# Nanobody mutations against a glyoxalase/bleomycin resistance protein/dioxygenase

The target is a glyoxalase/bleomycin resistance protein/dioxygenase from Bacillota.

Target sequence: MKKSFYPVLMCNKIQEEANFFTDLFDFQEIFTSDWYISLKDNDGFEIAMIDSSHNTIPEQFRKQCEGIILNIEVDDVDTVYSRFMNKNHSLILLDIRNEDYGQRHFMIETPNKNLVDIIQLIQPSYENNKGNQELGENND

Starting nanobody, numbered sequentially: QVQLQESGGGLVQPGGSLRLSCAASGTISDILNLGWYRQAPGKERELVASINSEGLTAYAESVEGRFTISRDNVKNTLYLQMNSLKPEDTAMYYCRDNSRQSWGQGTQVTVSS

Computed backbone of the complex, before any changes:
């Protein structure tokens, strides 16, 4: 049985990366060192940062993390969006919008160039067009 | 809302020892992660040692084997025992609640003959 599952981001500046998660979300540093920081939130989700040059990483992998999307599903994406805009002036990579497949989201870049997709589930657009409105009750 | 206050700094000769204390105004046992940091003139503040609520510690390489971090949840106090002090340990030392990212006011440690 698994006891946990979480990403460990290889970062050049681990404290700056950790601060992104603790400032924008309710993550707290549960272990802190000069080469590794572990975070956990009130719901028990975990993420960690490791210095990308640390010798516990196999040599061919010692580089800044890339090629992933970190998905964070929240109850209210507009509240997170406002909080991000108030605290940071950094680049939004995909501005907040609704997707036909049932997500309202925006994408941002962390200080160590990791891609984060912040998502609220919504009704898919084809269901929104259907509604409970009476079809055929128009001026016919 | 926990306030942190450091004490125990001072002037000491190379090879000497000091024990720093960090008193918390609230309940330290609720603090998941505590640390000592230092800042030398003209340098950035750096982590010296940390200890979490489970007693797991971490040390900067430059102080490992010479410094010992500990916490006393009954006395609401964090400690840093510093042995075999060197001139390069001269700095302002800060206590931090790493969980809430709040800082104490600092205590000066000066190692010189």
């Amino acid at each position: 049985m698994k006891k946990s599952f979480y990403p460990v981001l290889m970062c050049n500046k681990i404290q700056e990366e950790a601060n992104f998660f603790t400032d924008l979300f309710d993550f707290q540093e549960i272990f802190t060192s000069d080469w590794y920081i572990s975070l956990k939130d009130n719901d028990g989700f975990e993420i960690a940062m490791i210095d990308s040059s640390h010798n516990t990483i196999p040599e061919q992998f010692r580089k800044q993390c890339e090629g992933i999307i970190l998905n964070i599903e929240v109850d209210d994406v507009d509240t997170v969006y406002s909080r991000f805009m108030n605290k940071n002036h950094s680049l939004i990579l995909l501005d907040i919008r609704n997707e036909d497949y049932g997500q309202r989201h925006f994408m941002i870049e962390t200080p160590n160039k990791n891609l984060v997709d912040i998502i609220q589930l919504i009704q898919p657009s084809y269901e929104n067009n259907k509604g409970n409105q009476e079809l055929g009750e128009n001026n016919d | 809302q926990v306030q942190l206050q450091e004490s125990g700094g001072g002037l000491v000769q190379p090879g000497g020892s000091l024990r720093l204390s960090c008193a918390a105004s609230g309940t330290i046992s609720d603090i998941l992660n505590l640390g000592w940091y230092r800042q030398a003139p003209g340098k950035e503040r750096e982590l010296v040692a940390s200890i979490n609520s489970e007693g797991l510690t971490a040390y900067a390489e430059s102080v490992e084997g010479r410094f010992t971090i500990s916490r006393d949840n009954v006395k609401n106090t964090l400690y840093l025992q510093m042995n075999s002090l060197k001139p390069e340990d001269t700095a302002m030392y800060y206590c931090r609640d790493n969980s809430r990212q709040s800082w104490g006011q600092g205590t000066q440690v000066t190692v010189s003959s």

All structures and binding effects here are computational predictions, with no experimental measurements behind them.

## Facing the target strand

Owing to S50->T + S99->L, the complex is predicted to weaken relative to the starting binder, our first reference. Binder S50, in CDR2, packs against target T32 and hydrogen bonds to its backbone, while S99, in CDR3, grazes target Q28 and E29. The variant has no reliable pose. Either larger side chain might crowd the strand.

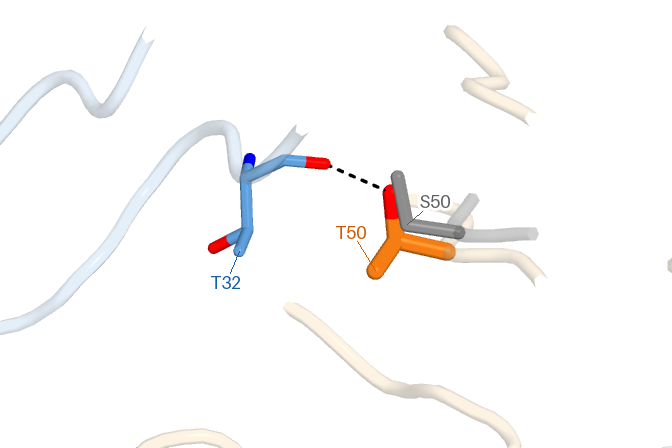
S50->T beside target T32, with the old side chain gray, the new one orange and target residues blue. These views use one predicted model apiece and draw its polar contacts as dashes; the text counts only contacts that most of the models share.

The binder with L32->F + S50->A + T57->M + N98->F is predicted to underperform the reference by far. Alanine removes the hydroxyl facing target T32, and the other mutations enlarge residues that only brush the strand. Without a dependable pose, these effects cannot be separated.

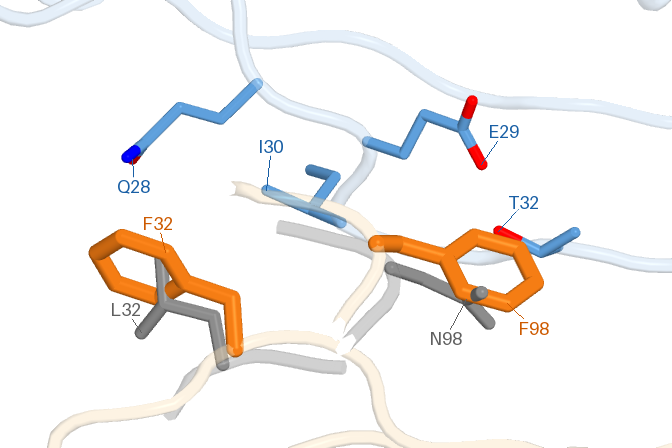
N98->F and L32->F overlaid on the earlier pose, near target Q28, E29, I30 and T32.

For the R96->M variant, predicted binding is much worse. Binder R96, in CDR3, forms a salt bridge with target E29 that neutral methionine cannot replace. The binding pose becomes uncertain, suggesting that the starting interface depends on this charge pair.

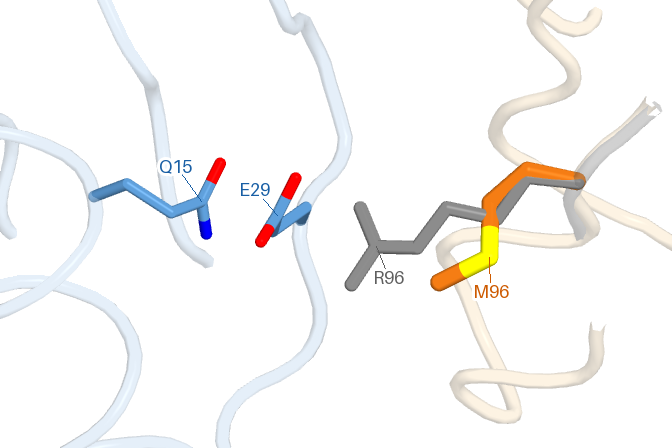
R96->M overlaid on the earlier pose, with target Q15 and E29.

## CDR1, CDR3 and the target helix

Owing to N33->S + R100->G, the modelled complex strengthens, and this design becomes the reference. In CDR1, serine keeps the hydrogen bond to target T32 but gives up asparagine's contacts with target E29 and I30. Binder L32 now packs against target Q28 and I30, and binder N98 against target E29. Position 100 has no steady contact before or after. The loops may settle closer, though neither mutation can be credited alone.

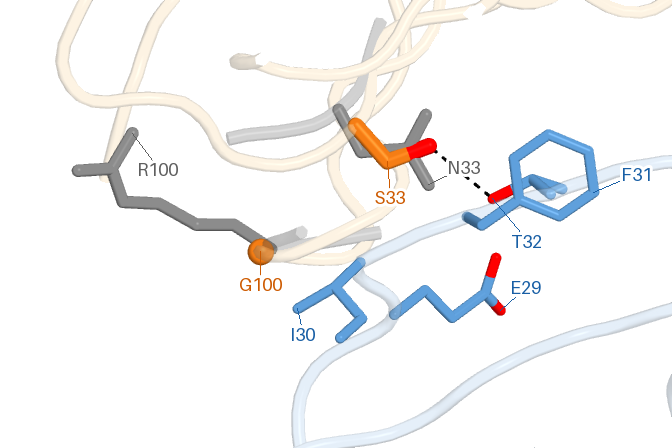
N33->S and R100->G, with target E29 through T32.

The binder with Q101->K is predicted to outbind the reference and replaces it. Like glutamine, this CDR3 lysine hydrogen bonds to T22 in the target helix, but it also packs against that residue and forms a salt bridge with target D23. These gains apparently outweigh the accompanying loss of the bridge between binder R96 and target E29.

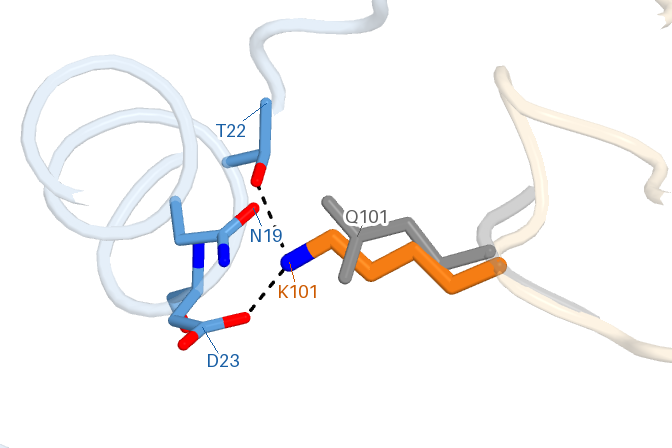
Q101->K beside target N19, T22 and D23.

## Along the strand from E29 to T32

For the S50->Y + S99->G variant, predicted binding is far worse, and no clear pose emerges. In the reference, both serines hydrogen bond to the target backbone, S50 at T32 and S99 at E29. Tyrosine probably needs too much room, while glycine removes a hydroxyl and may loosen CDR3.

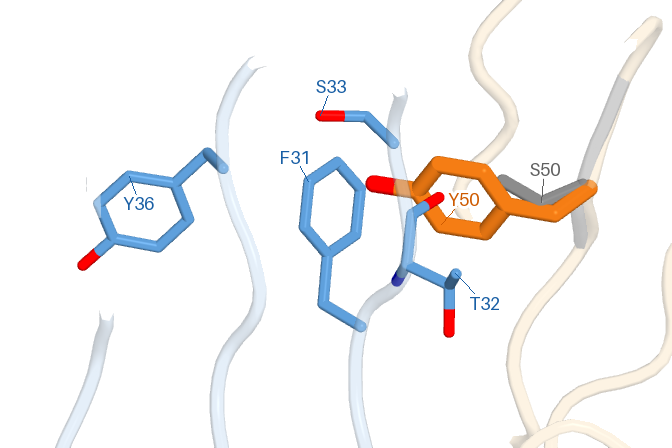
S50->Y overlaid on the earlier pose, among target F31, T32, S33 and Y36.

Owing to S33->P + L56->I, the modelled complex weakens sharply and its arrangement becomes uncertain. Proline cannot donate a hydrogen bond to target T32 as binder S33 can, and it constrains the backbone. Isoleucine moves the branch of a CDR2 side chain that rests on target F31. Either change could be responsible.

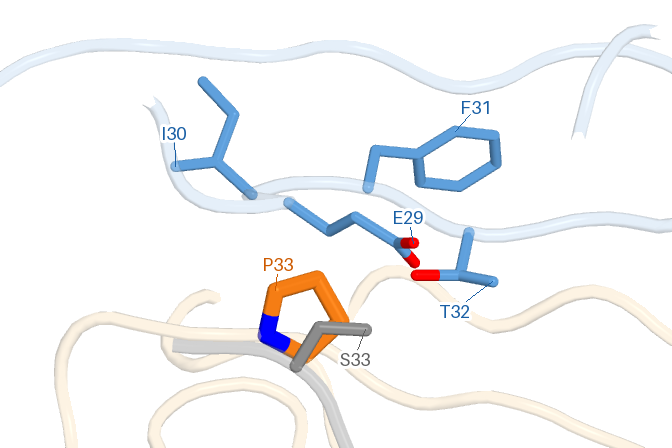
S33->P overlaid on the earlier pose, beside target E29 through T32.

The binder with L56->S + S99->R is expected to fall far short of the reference. Serine offers target F31 little of leucine's hydrophobic surface. Arginine might complement the charge of target E29, but is probably too long to preserve serine's close backbone contact. No trustworthy pose is available to check either idea.

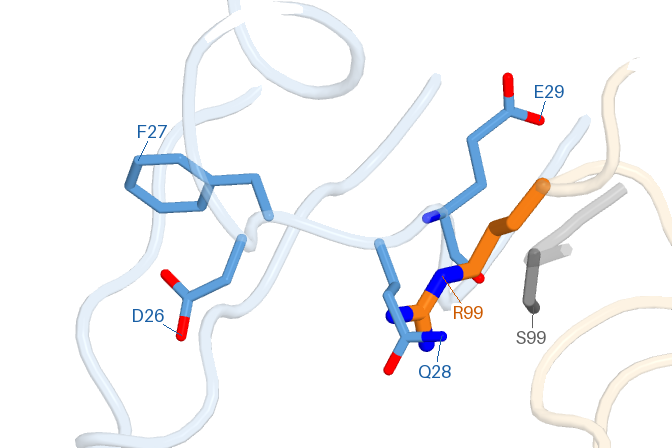
S99->R overlaid on the earlier pose, near target D26 through E29.

For the S50->M + L56->S + A58->G + N98->L variant, predicted binding is much poorer, with no well-defined pose. Binder positions 50 and 98 lose polar side chains that hydrogen bond to target T32. Positions 56 and 58 lose carbon atoms that cover target F31. The cost cannot be assigned to any one mutation.

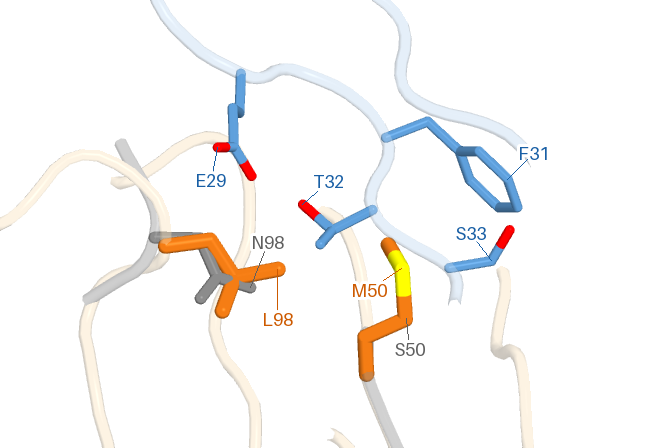
N98->L and S50->M overlaid on the earlier pose, with target E29, F31, T32 and S33.

## Around the target's acidic residues

With R96->M in the current background, the complex is predicted to hold about as well as before, and the reference stays. Binder R96 now only skims target E29, and methionine makes no lasting contact. Binder K101 switches to E29, giving up its hydrogen bond to target T22 and its bridge to target D23. This compensation may explain why a mutation so costly earlier is now tolerated.

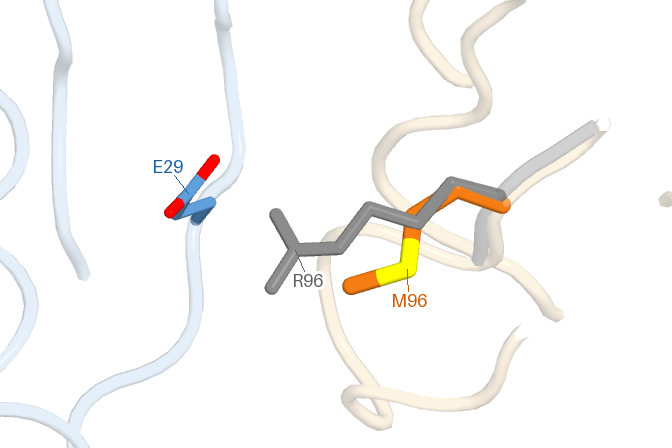
R96->M near target E29.

The binder with S33->N + E54->R + G100->R + K101->R is predicted to trail the reference by a wide margin. Binder N33 regains its strand contacts, but L32 loses target Q28, and N98 loses its packing on target E29 and hydrogen bond to target T32. Binder R101 keeps the helix hydrogen bond and salt bridge without lysine's packing, while R54 and R100 make no steady contact. Reverting positions 33 and 100 may undo the earlier fit, although the other mutations could contribute.

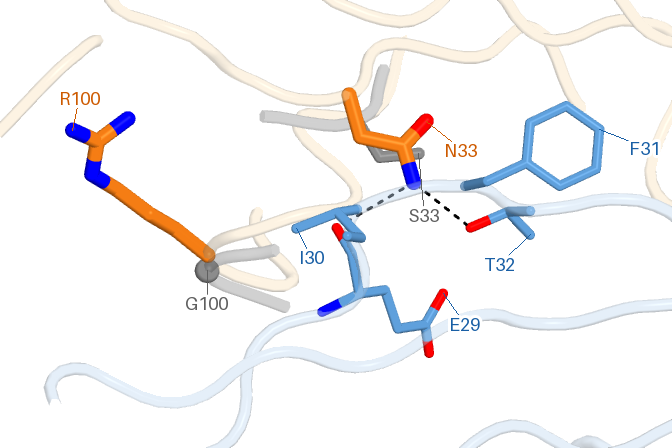
S33->N and G100->R, with target E29 through T32.

## Beside the target backbone

For the S99->L variant, predicted binding is far worse, and the pose is unresolved. This mutation stands alone, so the loss belongs to binder position 99. Leucine is bulkier than serine and lacks a hydroxyl, which probably disrupts the hydrogen bond to the backbone of target E29.

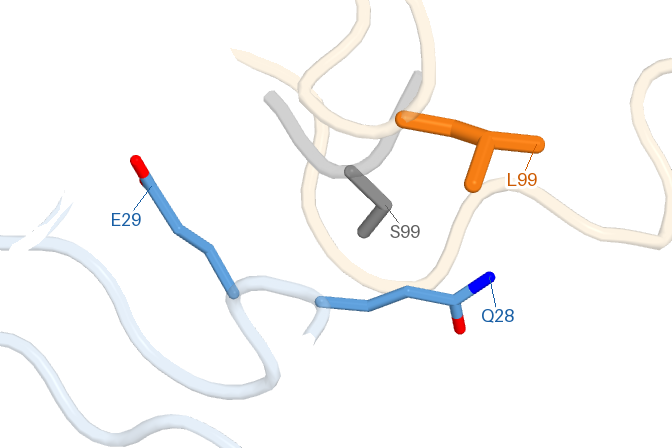
S99->L beside target Q28 and E29.

Owing to S50->L, the modelled complex weakens greatly and has no convincing pose. Designs carrying threonine, alanine, tyrosine or methionine here also lose ground, though with other mutations present. Together they suggest that the site against target T32 needs both serine's small size and its hydroxyl.

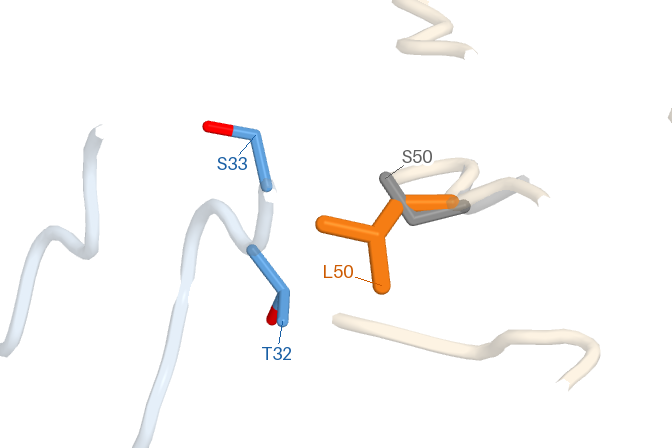
S50->L overlaid on the earlier pose, beside target T32 and S33.

## Near target I30

The binder with L32->I is predicted to underperform the reference. Leucine in CDR1 packs against both target Q28 and I30, whereas isoleucine retains only I30. The two are equal in size, so the earlier branch in isoleucine probably limits its reach.

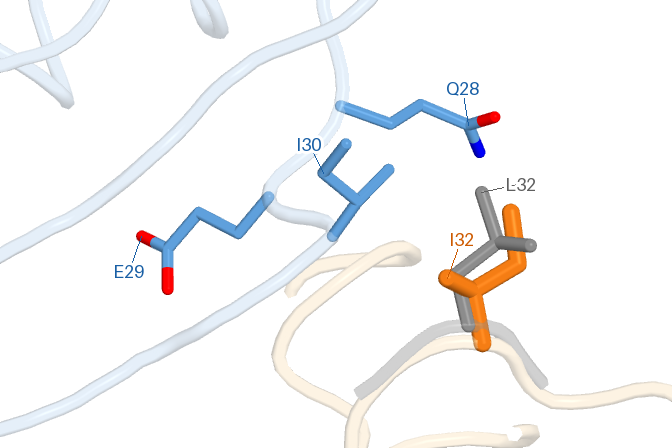
L32->I beside target Q28, E29 and I30.

For the I28->M + L34->V + S53->Y + R96->K variant, predicted binding improves, making it the reference. Binder Y53, in CDR2, gains a glancing contact with target I30. Binder K96 remains positive but loses arginine's faint contact with target E29, and CDR1 positions 28 and 34 have no steady target contact before or after. These contacts do not explain the gain.

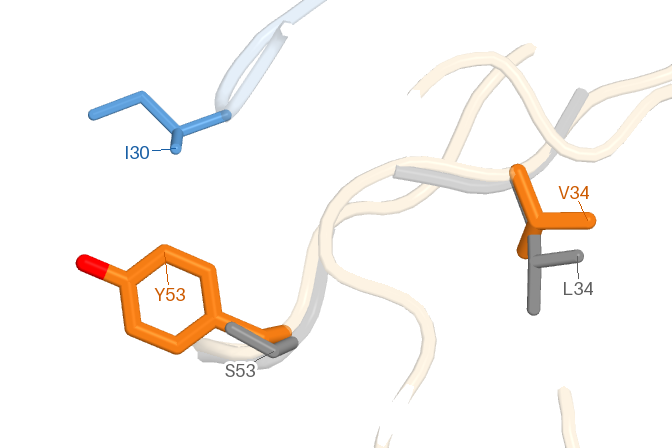
S53->Y and L34->V, with target I30.

With Y53->R, the complex is predicted to remain about as strong, and the reference is kept. Arginine loses the light touch on target I30 at little apparent cost, so that contact is unlikely to account for the preceding improvement.

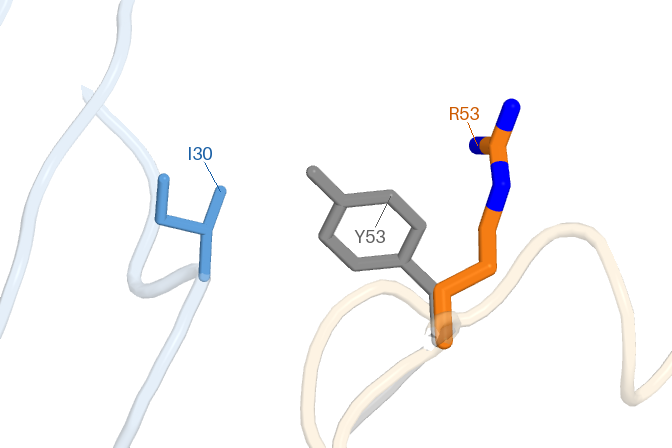
Y53->R near target I30.

## What this target wants from a binder

The best design carries I28->M + N33->S + L34->V + S53->Y + R96->K + R100->G + Q101->K. It is predicted to bind far better than the starting nanobody, with a confidently modelled interface.

Final sequence: QVQLQESGGGLVQPGGSLRLSCAASGTMSDILSVGWYRQAPGKERELVASINYEGLTAYAESVEGRFTISRDNVKNTLYLQMNSLKPEDTAMYYCKDNSGKSWGQGTQVTVSS

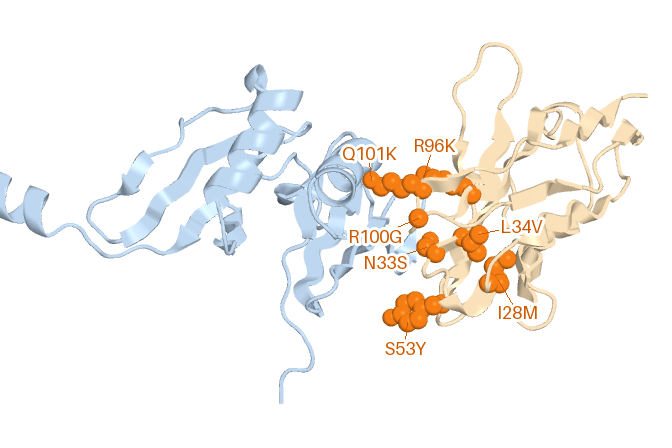
The final complex, with the target pale blue, the binder pale orange and side chains that differ from the start as orange spheres.

The predictions favor compact polar residues along the target strand. Binder S99, N52 and S50 hydrogen bond to the target backbone at E29, I30 and T32, respectively, and binder S33 and N98 also bond to target T32. The evidence is clearest at positions 50 and 99, where leucine alone is very costly.

Hydrophobic packing surrounds these bonds. Binder L32 spans target Q28 and I30, L56 and A58 cover target F31, and framework L47 lies against target T32 through D34. At the target helix, the predictions favor lysine at binder position 101, reaching T22 and D23. With that lysine present, the charge at binder position 96 appears dispensable, and position 53 accepts either tyrosine or arginine.

The models argue against bulk at binder positions 50 and 99 and against isoleucine at 32. More tentatively, since these mutations come only in combinations, they discourage proline or asparagine at 33, large hydrophobic residues at 98, and trimming the side chains over target F31.